# Nanobody substitutions against a bacterial PadR family transcriptional regulator

Target, a PadR family transcriptional regulator: MSAYEQMVKGNTPMLILSLLVEKPMHGYAIAKEIGQRTADLLRFREGTLYPTLHEMEQKGWIVGKWESTDGGRERKVYSITPQGLRELQRQQHAWQRFRNAVEAVMQRKSPPSAEGGVELCTT

Starting nanobody, numbered sequentially along the chain: QVQLVETGGGLVQPGGSLRLSCAASGFTFSRAILGWARQVPGKGLEWVSYILPGGQAFYQDSVKGRFTISRDNAKSTVYLQMNSLKPEDTAVYYCATASVANIDDPSAGSWGQGTQVTVSS

Structure prediction before any mutation:
Amino acid sequence: MSAYEQMVKGNTPMLILSLLVEKPMHGYAIAKEIGQRTADLLRFREGTLYPTLHEMEQKGWIVGKWESTDGGRERKVYSITPQGLRELQRQQHAWQRFRNAVEAVMQRKSPPSAEGGVELCTT
Amino acid sequence: QVQLVETGGGLVQPGGSLRLSCAASGFTFSRAILGWARQVPGKGLEWVSYILPGGQAFYQDSVKGRFTISRDNAKSTVYLQMNSLKPEDTAVYYCATASVANIDDPSAGSWGQGTQVTVSS
Repeated sequence: MSAYEQMVKGNTPMLILSLLVEKPMHGYAIAKEIGQRTADLLRFREGTLYPTLHEMEQKGWIVGKWESTDGGRERKVYSITPQGLRELQRQQHAWQRFRNAVEAVMQRKSPPSAEGGVELCTT
Repeated sequence: QVQLVETGGGLVQPGGSLRLSCAASGFTFSRAILGWARQVPGKGLEWVSYILPGGQAFYQDSVKGRFTISRDNAKSTVYLQMNSLKPEDTAVYYCATASVANIDDPSAGSWGQGTQVTVSS
């Protein structure tokens, strides 16, 4: 598994939880929404999303309830739990710290203004 | 500018009921987490209840089953129905905004002026 694939896999719960703060959703709607918001940069292949949802349910981050839809189909609708909201907070903080660290290394600081005095290094 | 205006506080006897209302403006109400926090003397500020944009509600254990939070996105208003009130519920109650990032710290969001709730014989 590539480093990119591992990063996507490791962040999938944060994406799912973020959507479920906005409203309860079934798995197909979650996958569709992530694709739409990322212009299909992040697309979940068949069989990838549902194992993650199952794991998140086992961890108590989400709860699923079976509901009937028009046409007789049954779909599991997921809702975020208090434990899931705390987990989302943790993951957002970790992501934000990572983003800031990467940007600090990648961004250039303007050189200090050259002025008289003790200052020894400029530009 | 974010504005939050609480109403509905007052003096009630133990076992009584009150309904708090909070009129909100200056932000996208339908996308916000909103809640009620209370200032208990000597203990600082604590969440009583908060409600997600999608309508899911969360409660502190001491008020579960007695208090109900709700929101009306069309009116940009959040409510707290308080039943079976006890003397220990006496506090200033604040309507507040929150984000996922600061959900554990009720002081981090925007606040209203507060409304006093006093439960006394």

All structures and binding outcomes here are computational predictions, and none was measured.

1. L52Y made predicted binding much weaker. Binder L52, in CDR2, had lightly touched target V21, I80 and L85, whereas the mutant could not be placed reliably on the target. Tyrosine may have been too bulky for this hydrophobic spot.

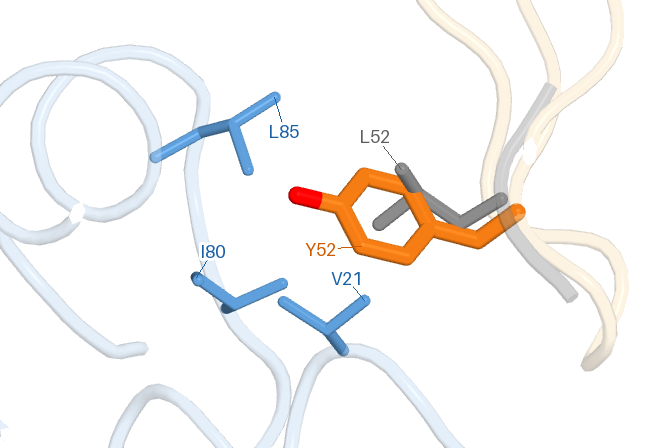
L52Y overlaid on the parent pose near V21, I80 and L85, with the old side chain gray, the new one orange and target residues blue. These views use one predicted model apiece and draw its polar contacts as dashes; the text counts only contacts that most of the models share.

2. Q56Y ranked far worse than the parent sequence. The CDR2 glutamine had hydrogen-bonded to the backbone of target I80, a strand residue. No dependable pose emerged with tyrosine, whose rigid ring probably could not reproduce the reach and geometry of the flexible amide side chain.

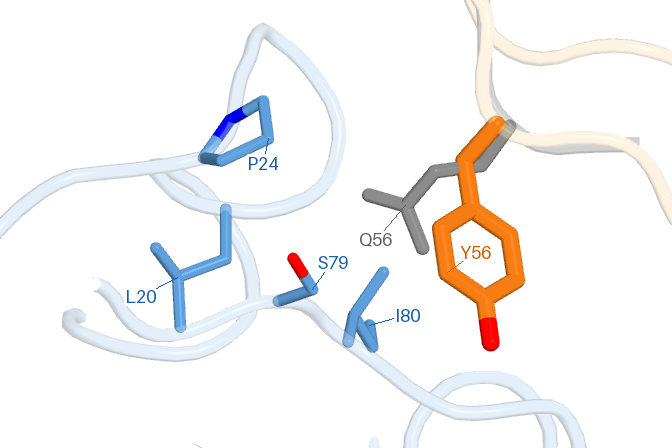
Q56Y with target L20, P24, S79 and I80.

3. A32S/I33L was expected to reduce affinity sharply. Neither CDR1 residue had made steady contact with the target, yet the mutant's placement became uncertain. The contacts did not explain this result.

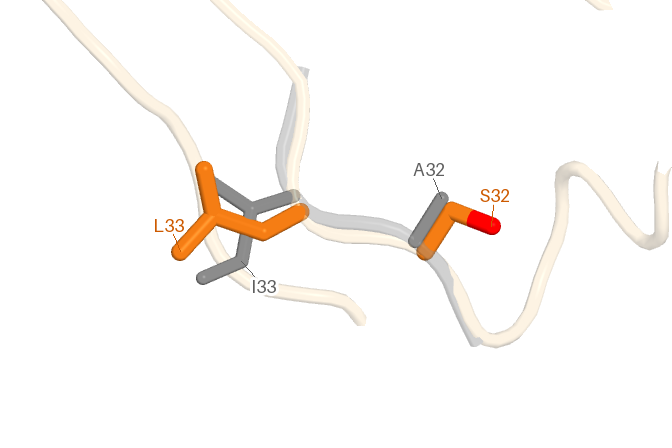
A32S/I33L, with no target residue near enough to be drawn.

4. G54A strengthened predicted binding and became part of the parent sequence. In CDR2, G54 had formed a backbone-to-backbone hydrogen bond with target E22; alanine instead rested against the neighboring loop residue K23. Binder V100 also gained contact with target V21 and lost it with L85. The added methyl group may have supplied a little nonpolar surface without crowding the loop.

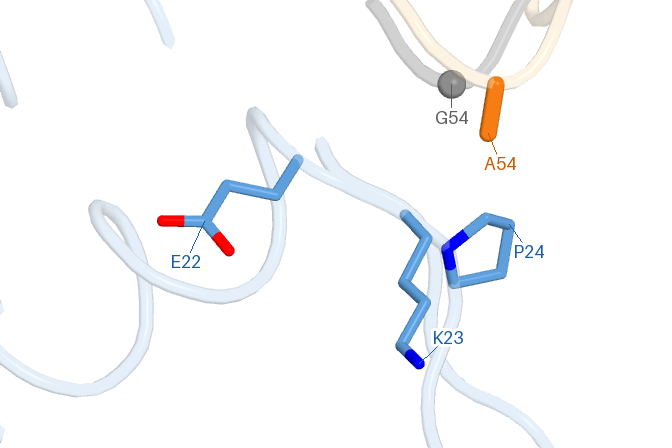
G54A beside target E22, K23 and P24.

5. With L52G, predicted binding was far weaker. The leucine's light contacts with target V21, I80 and L85 gave way to an unreliable pose. Since both tyrosine and glycine fared poorly here, a medium-sized aliphatic side chain seemed to fill the space or support CDR2 best.

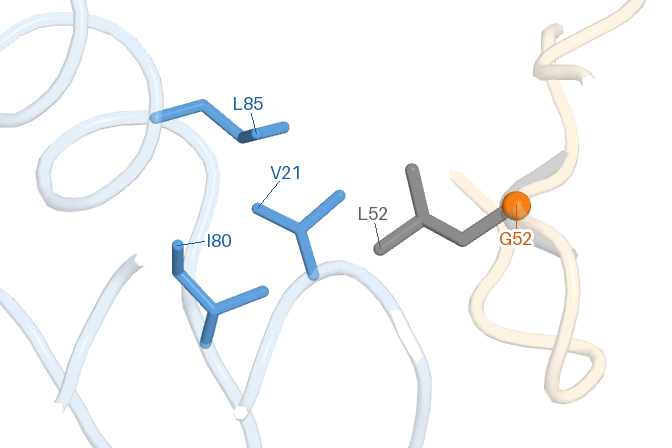
L52G overlaid on the parent pose near target V21, I80 and L85.

6. A54Y/V100S ranked much worse. Binder A54 had lain against target K23, and V100, in CDR3, against the helical residues V21, L88 and Q89. The mutant had no well-defined binding mode. Either added bulk at 54 or lost hydrophobic surface at 100 could have been responsible.

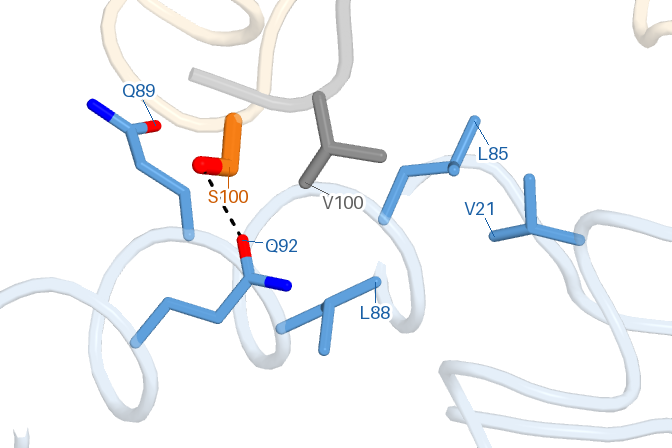
V100S with target V21, L85, L88, Q89 and Q92.

7. F58L/N102R was expected to lower affinity greatly. The CDR2 ring of F58 had covered target T81, P82 and L85, while N102 in CDR3 only grazed Q89. The mutant's position was uncertain. Losing a flat aromatic face against proline was a plausible cause, although the new arginine could also have contributed.

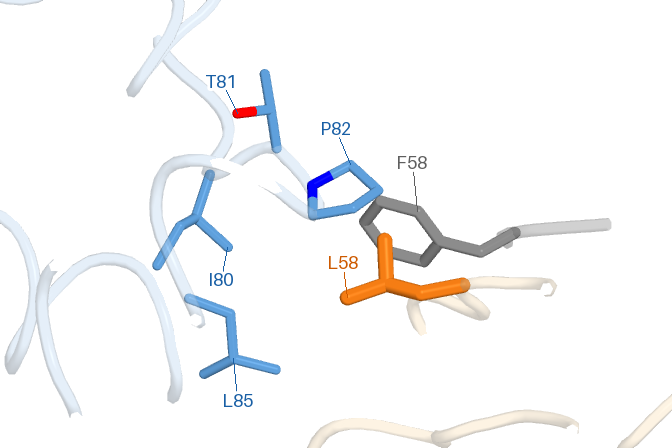
F58L with target I80, T81, P82 and L85.

8. For V100H/D104T, predicted binding fell steeply. In a shifted pose, H100 kept the valine's contacts with target V21 and L88 but lost Q89. T104 brushed target R86 and Q89, where the CDR3 aspartate had brushed only Q89, and binder L52 settled against V21. A polar ring may have suited the hydrophobic patch poorly, but the two substitutions were not separated.

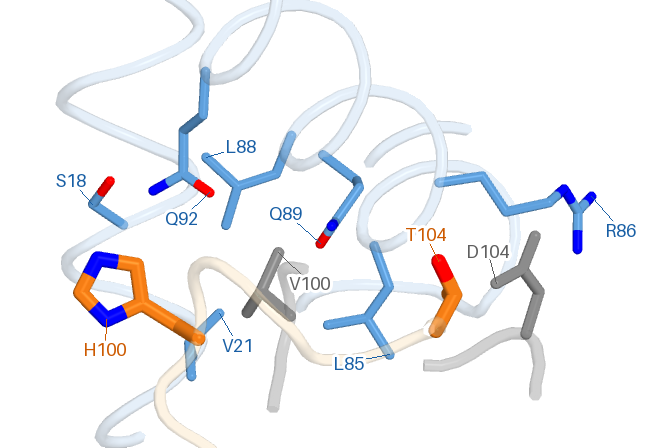
V100H/D104T among target V21, L85, R86, L88, Q89 and Q92.

9. N102Y/I103V ranked far below the parent sequence. Both CDR3 residues had been peripheral, with N102 skimming target Q89 and I103 skimming L85 and Q89. Such light contacts did not account for the mutant's lack of a reliable pose.

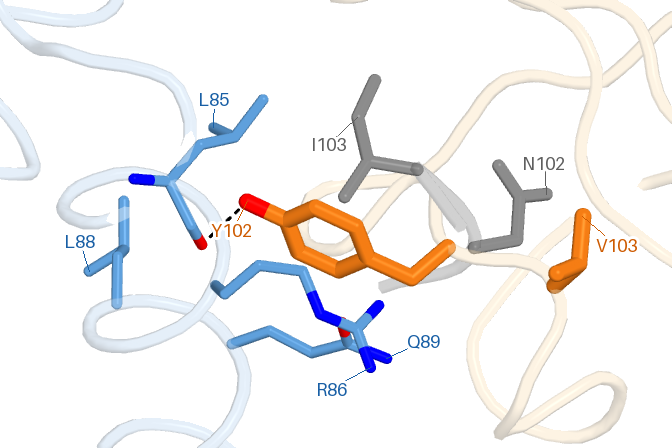
N102Y/I103V near target L85, R86, L88 and Q89.

10. F58V/D104G greatly weakened predicted binding. F58 had spanned target T81, P82 and L85, and D104 had been at the edge of Q89; the mutant could not be positioned with confidence. Valine offers much less surface than phenylalanine, and glycine could have loosened CDR3, so either might have mattered.

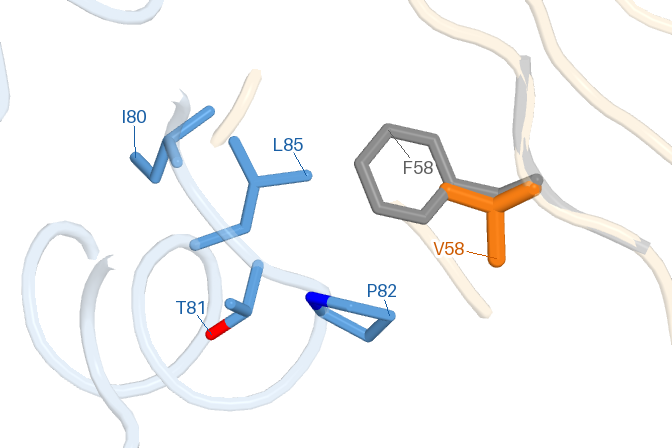
F58V overlaid on the parent pose near target I80, T81, P82 and L85.

11. Y50F was expected to reduce affinity substantially. The CDR2 ring contacted target L85 with or without its hydroxyl, and binder L52 now also pressed against L85. Binder R31 gained a salt bridge to target E22 but came close to the like-charged target R37. That repulsion, or a structural role for the hydroxyl, might explain the loss, though the contacts did not settle it.

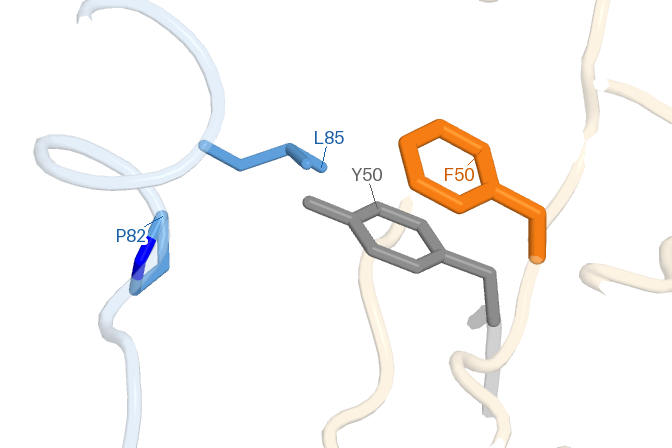
Y50F with target P82 and L85.

12. L52R/D104Y ranked much worse. The light contacts of L52 with target V21, I80 and L85, and of D104 with Q89, were replaced by an uncertain pose. A charge beside hydrophobic residues is usually costly, consistent with the preference for leucine at 52, but the tyrosine's effect was not isolated.

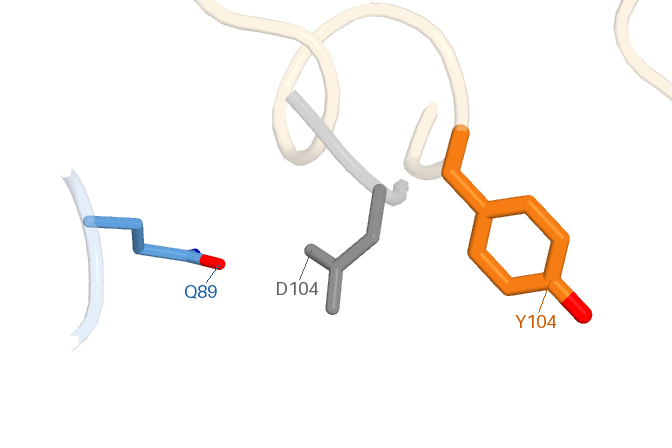
D104Y overlaid on the parent pose beside target Q89.

13. A54V left predicted binding far weaker. Alanine had fitted against target K23, but valine yielded no trustworthy placement. The position appeared to accept a methyl group and little more, perhaps because a branched side chain crowded the target loop or strained CDR2.

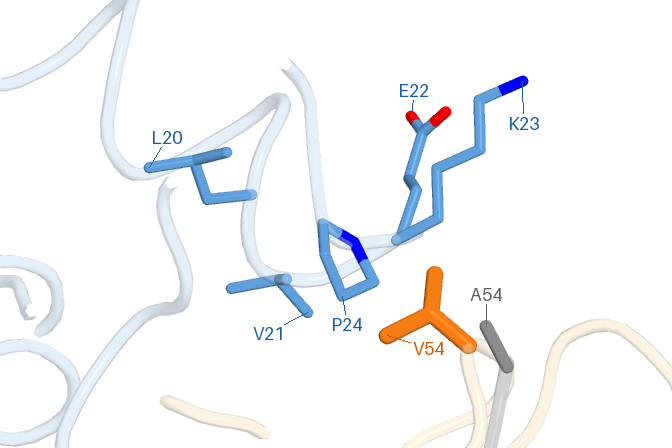
A54V overlaid on the parent pose near target V21, E22, K23 and P24.

14. V100F ranked far worse. Phenylalanine retained contact with target V21 and L88 and exchanged Q89 for Q92, while binder D104 came to rest against target R86. With contacts largely preserved, the reason was unclear, but hydrophobicity alone was evidently not enough. Like histidine, the rigid ring may have had an unsuitable shape.

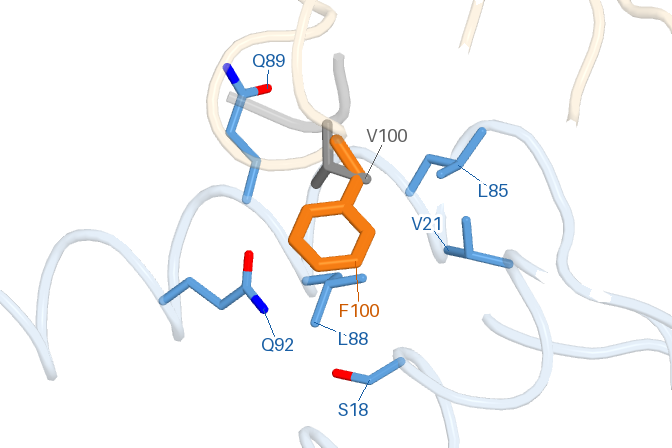
V100F among target V21, L85, L88, Q89 and Q92.

15. V100M/A101E was expected to enhance affinity, and both substitutions were carried into the parent sequence. The pose shifted: M100 kept target L88 and Q89, gave up V21 and made a backbone hydrogen bond to H93. Binder A101 had made a backbone hydrogen bond to Q89, whereas E101 only grazed Q89 and H93. Binder I103 gained a backbone hydrogen bond to Q89 and contact with R86, and binder P53 met V21. Flexible methionine may have helped CDR3 settle along the helix, but neither substitution could be credited alone.

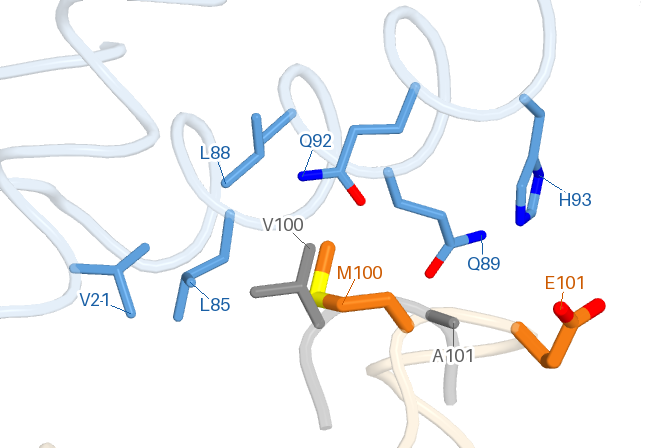
V100M/A101E with target V21, L85, L88, Q89, Q92 and H93.

16. With E101Q, predicted binding became much weaker. Glutamate had only lightly touched target Q89 and H93. Glutamine made a backbone hydrogen bond to Q89, but the bond from binder M100 to H93 disappeared. As these side chains are similar in size, the negative charge probably helped maintain the parent's CDR3 arrangement.

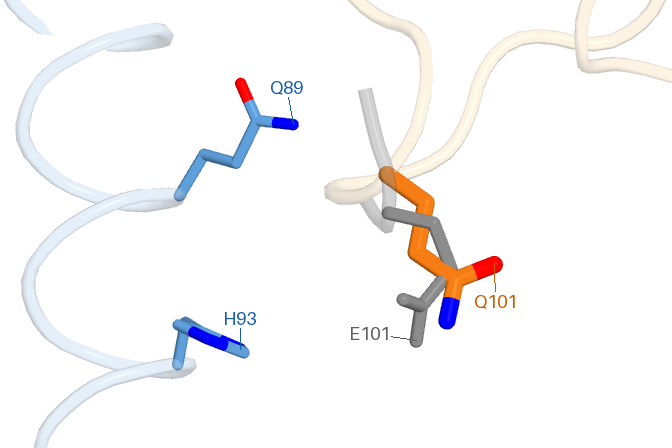
E101Q beside target Q89 and H93.

17. F58W/M100L ranked far worse. W58 kept target P82 but lost T81, and binder Q56 lost its hydrogen bond to the I80 backbone. L100 retained target L88 and Q89 and reached L120, while its backbone hydrogen bond moved from H93 to Q89. The larger ring may have displaced CDR2, or leucine may have repositioned CDR3; this mutant could not distinguish the two.

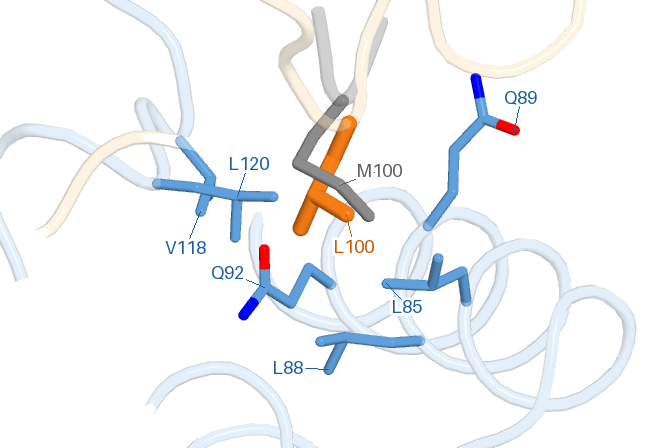
M100L with target L85, L88, Q89, Q92, V118 and L120.

The best design was G54A/V100M/A101E, which ranked far better than the starting nanobody and had a confidently predicted interface: QVQLVETGGGLVQPGGSLRLSCAASGFTFSRAILGWARQVPGKGLEWVSYILPAGQAFYQDSVKGRFTISRDNAKSTVYLQMNSLKPEDTAVYYCATASMENIDDPSAGSWGQGTQVTVSS

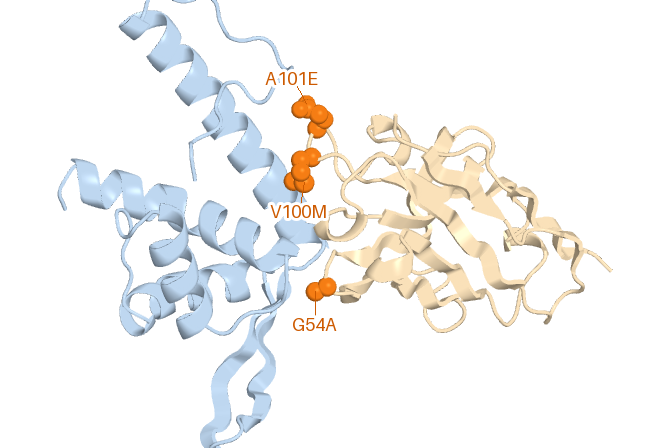
The final complex, with the target pale blue, the binder pale orange and side chains that differ from the start as orange spheres.

Against this target, the predictions favor closely fitted nonpolar side chains, supported by hydrogen bonds involving the backbone. In CDR2, they favor tyrosine at 50 against target L85, leucine at 52, a small alanine at 54 against K23, and glutamine at 56 to reach the I80 backbone. Phenylalanine at 58 covers target T81 and P82, although its replacements were tested only in pairs. Binder I33 and P53 contact target V21.

In CDR3, the predictions favor flexible, hydrophobic methionine at 100, against target L88 and Q89 with a backbone bond to H93, together with acidic glutamate at 101. Binder I103 lies against target L85 and R86 and bonds through its backbone to Q89, while D104 forms a salt bridge with R86.

The predictions argue against removing the hydroxyl at 50, greatly enlarging or shrinking 52, exceeding alanine's size at 54, placing rings at 56 or 100, and neutralizing 101. Even lightly contacting residues were sensitive to substitution, and added contacts did not by themselves mean stronger predicted binding.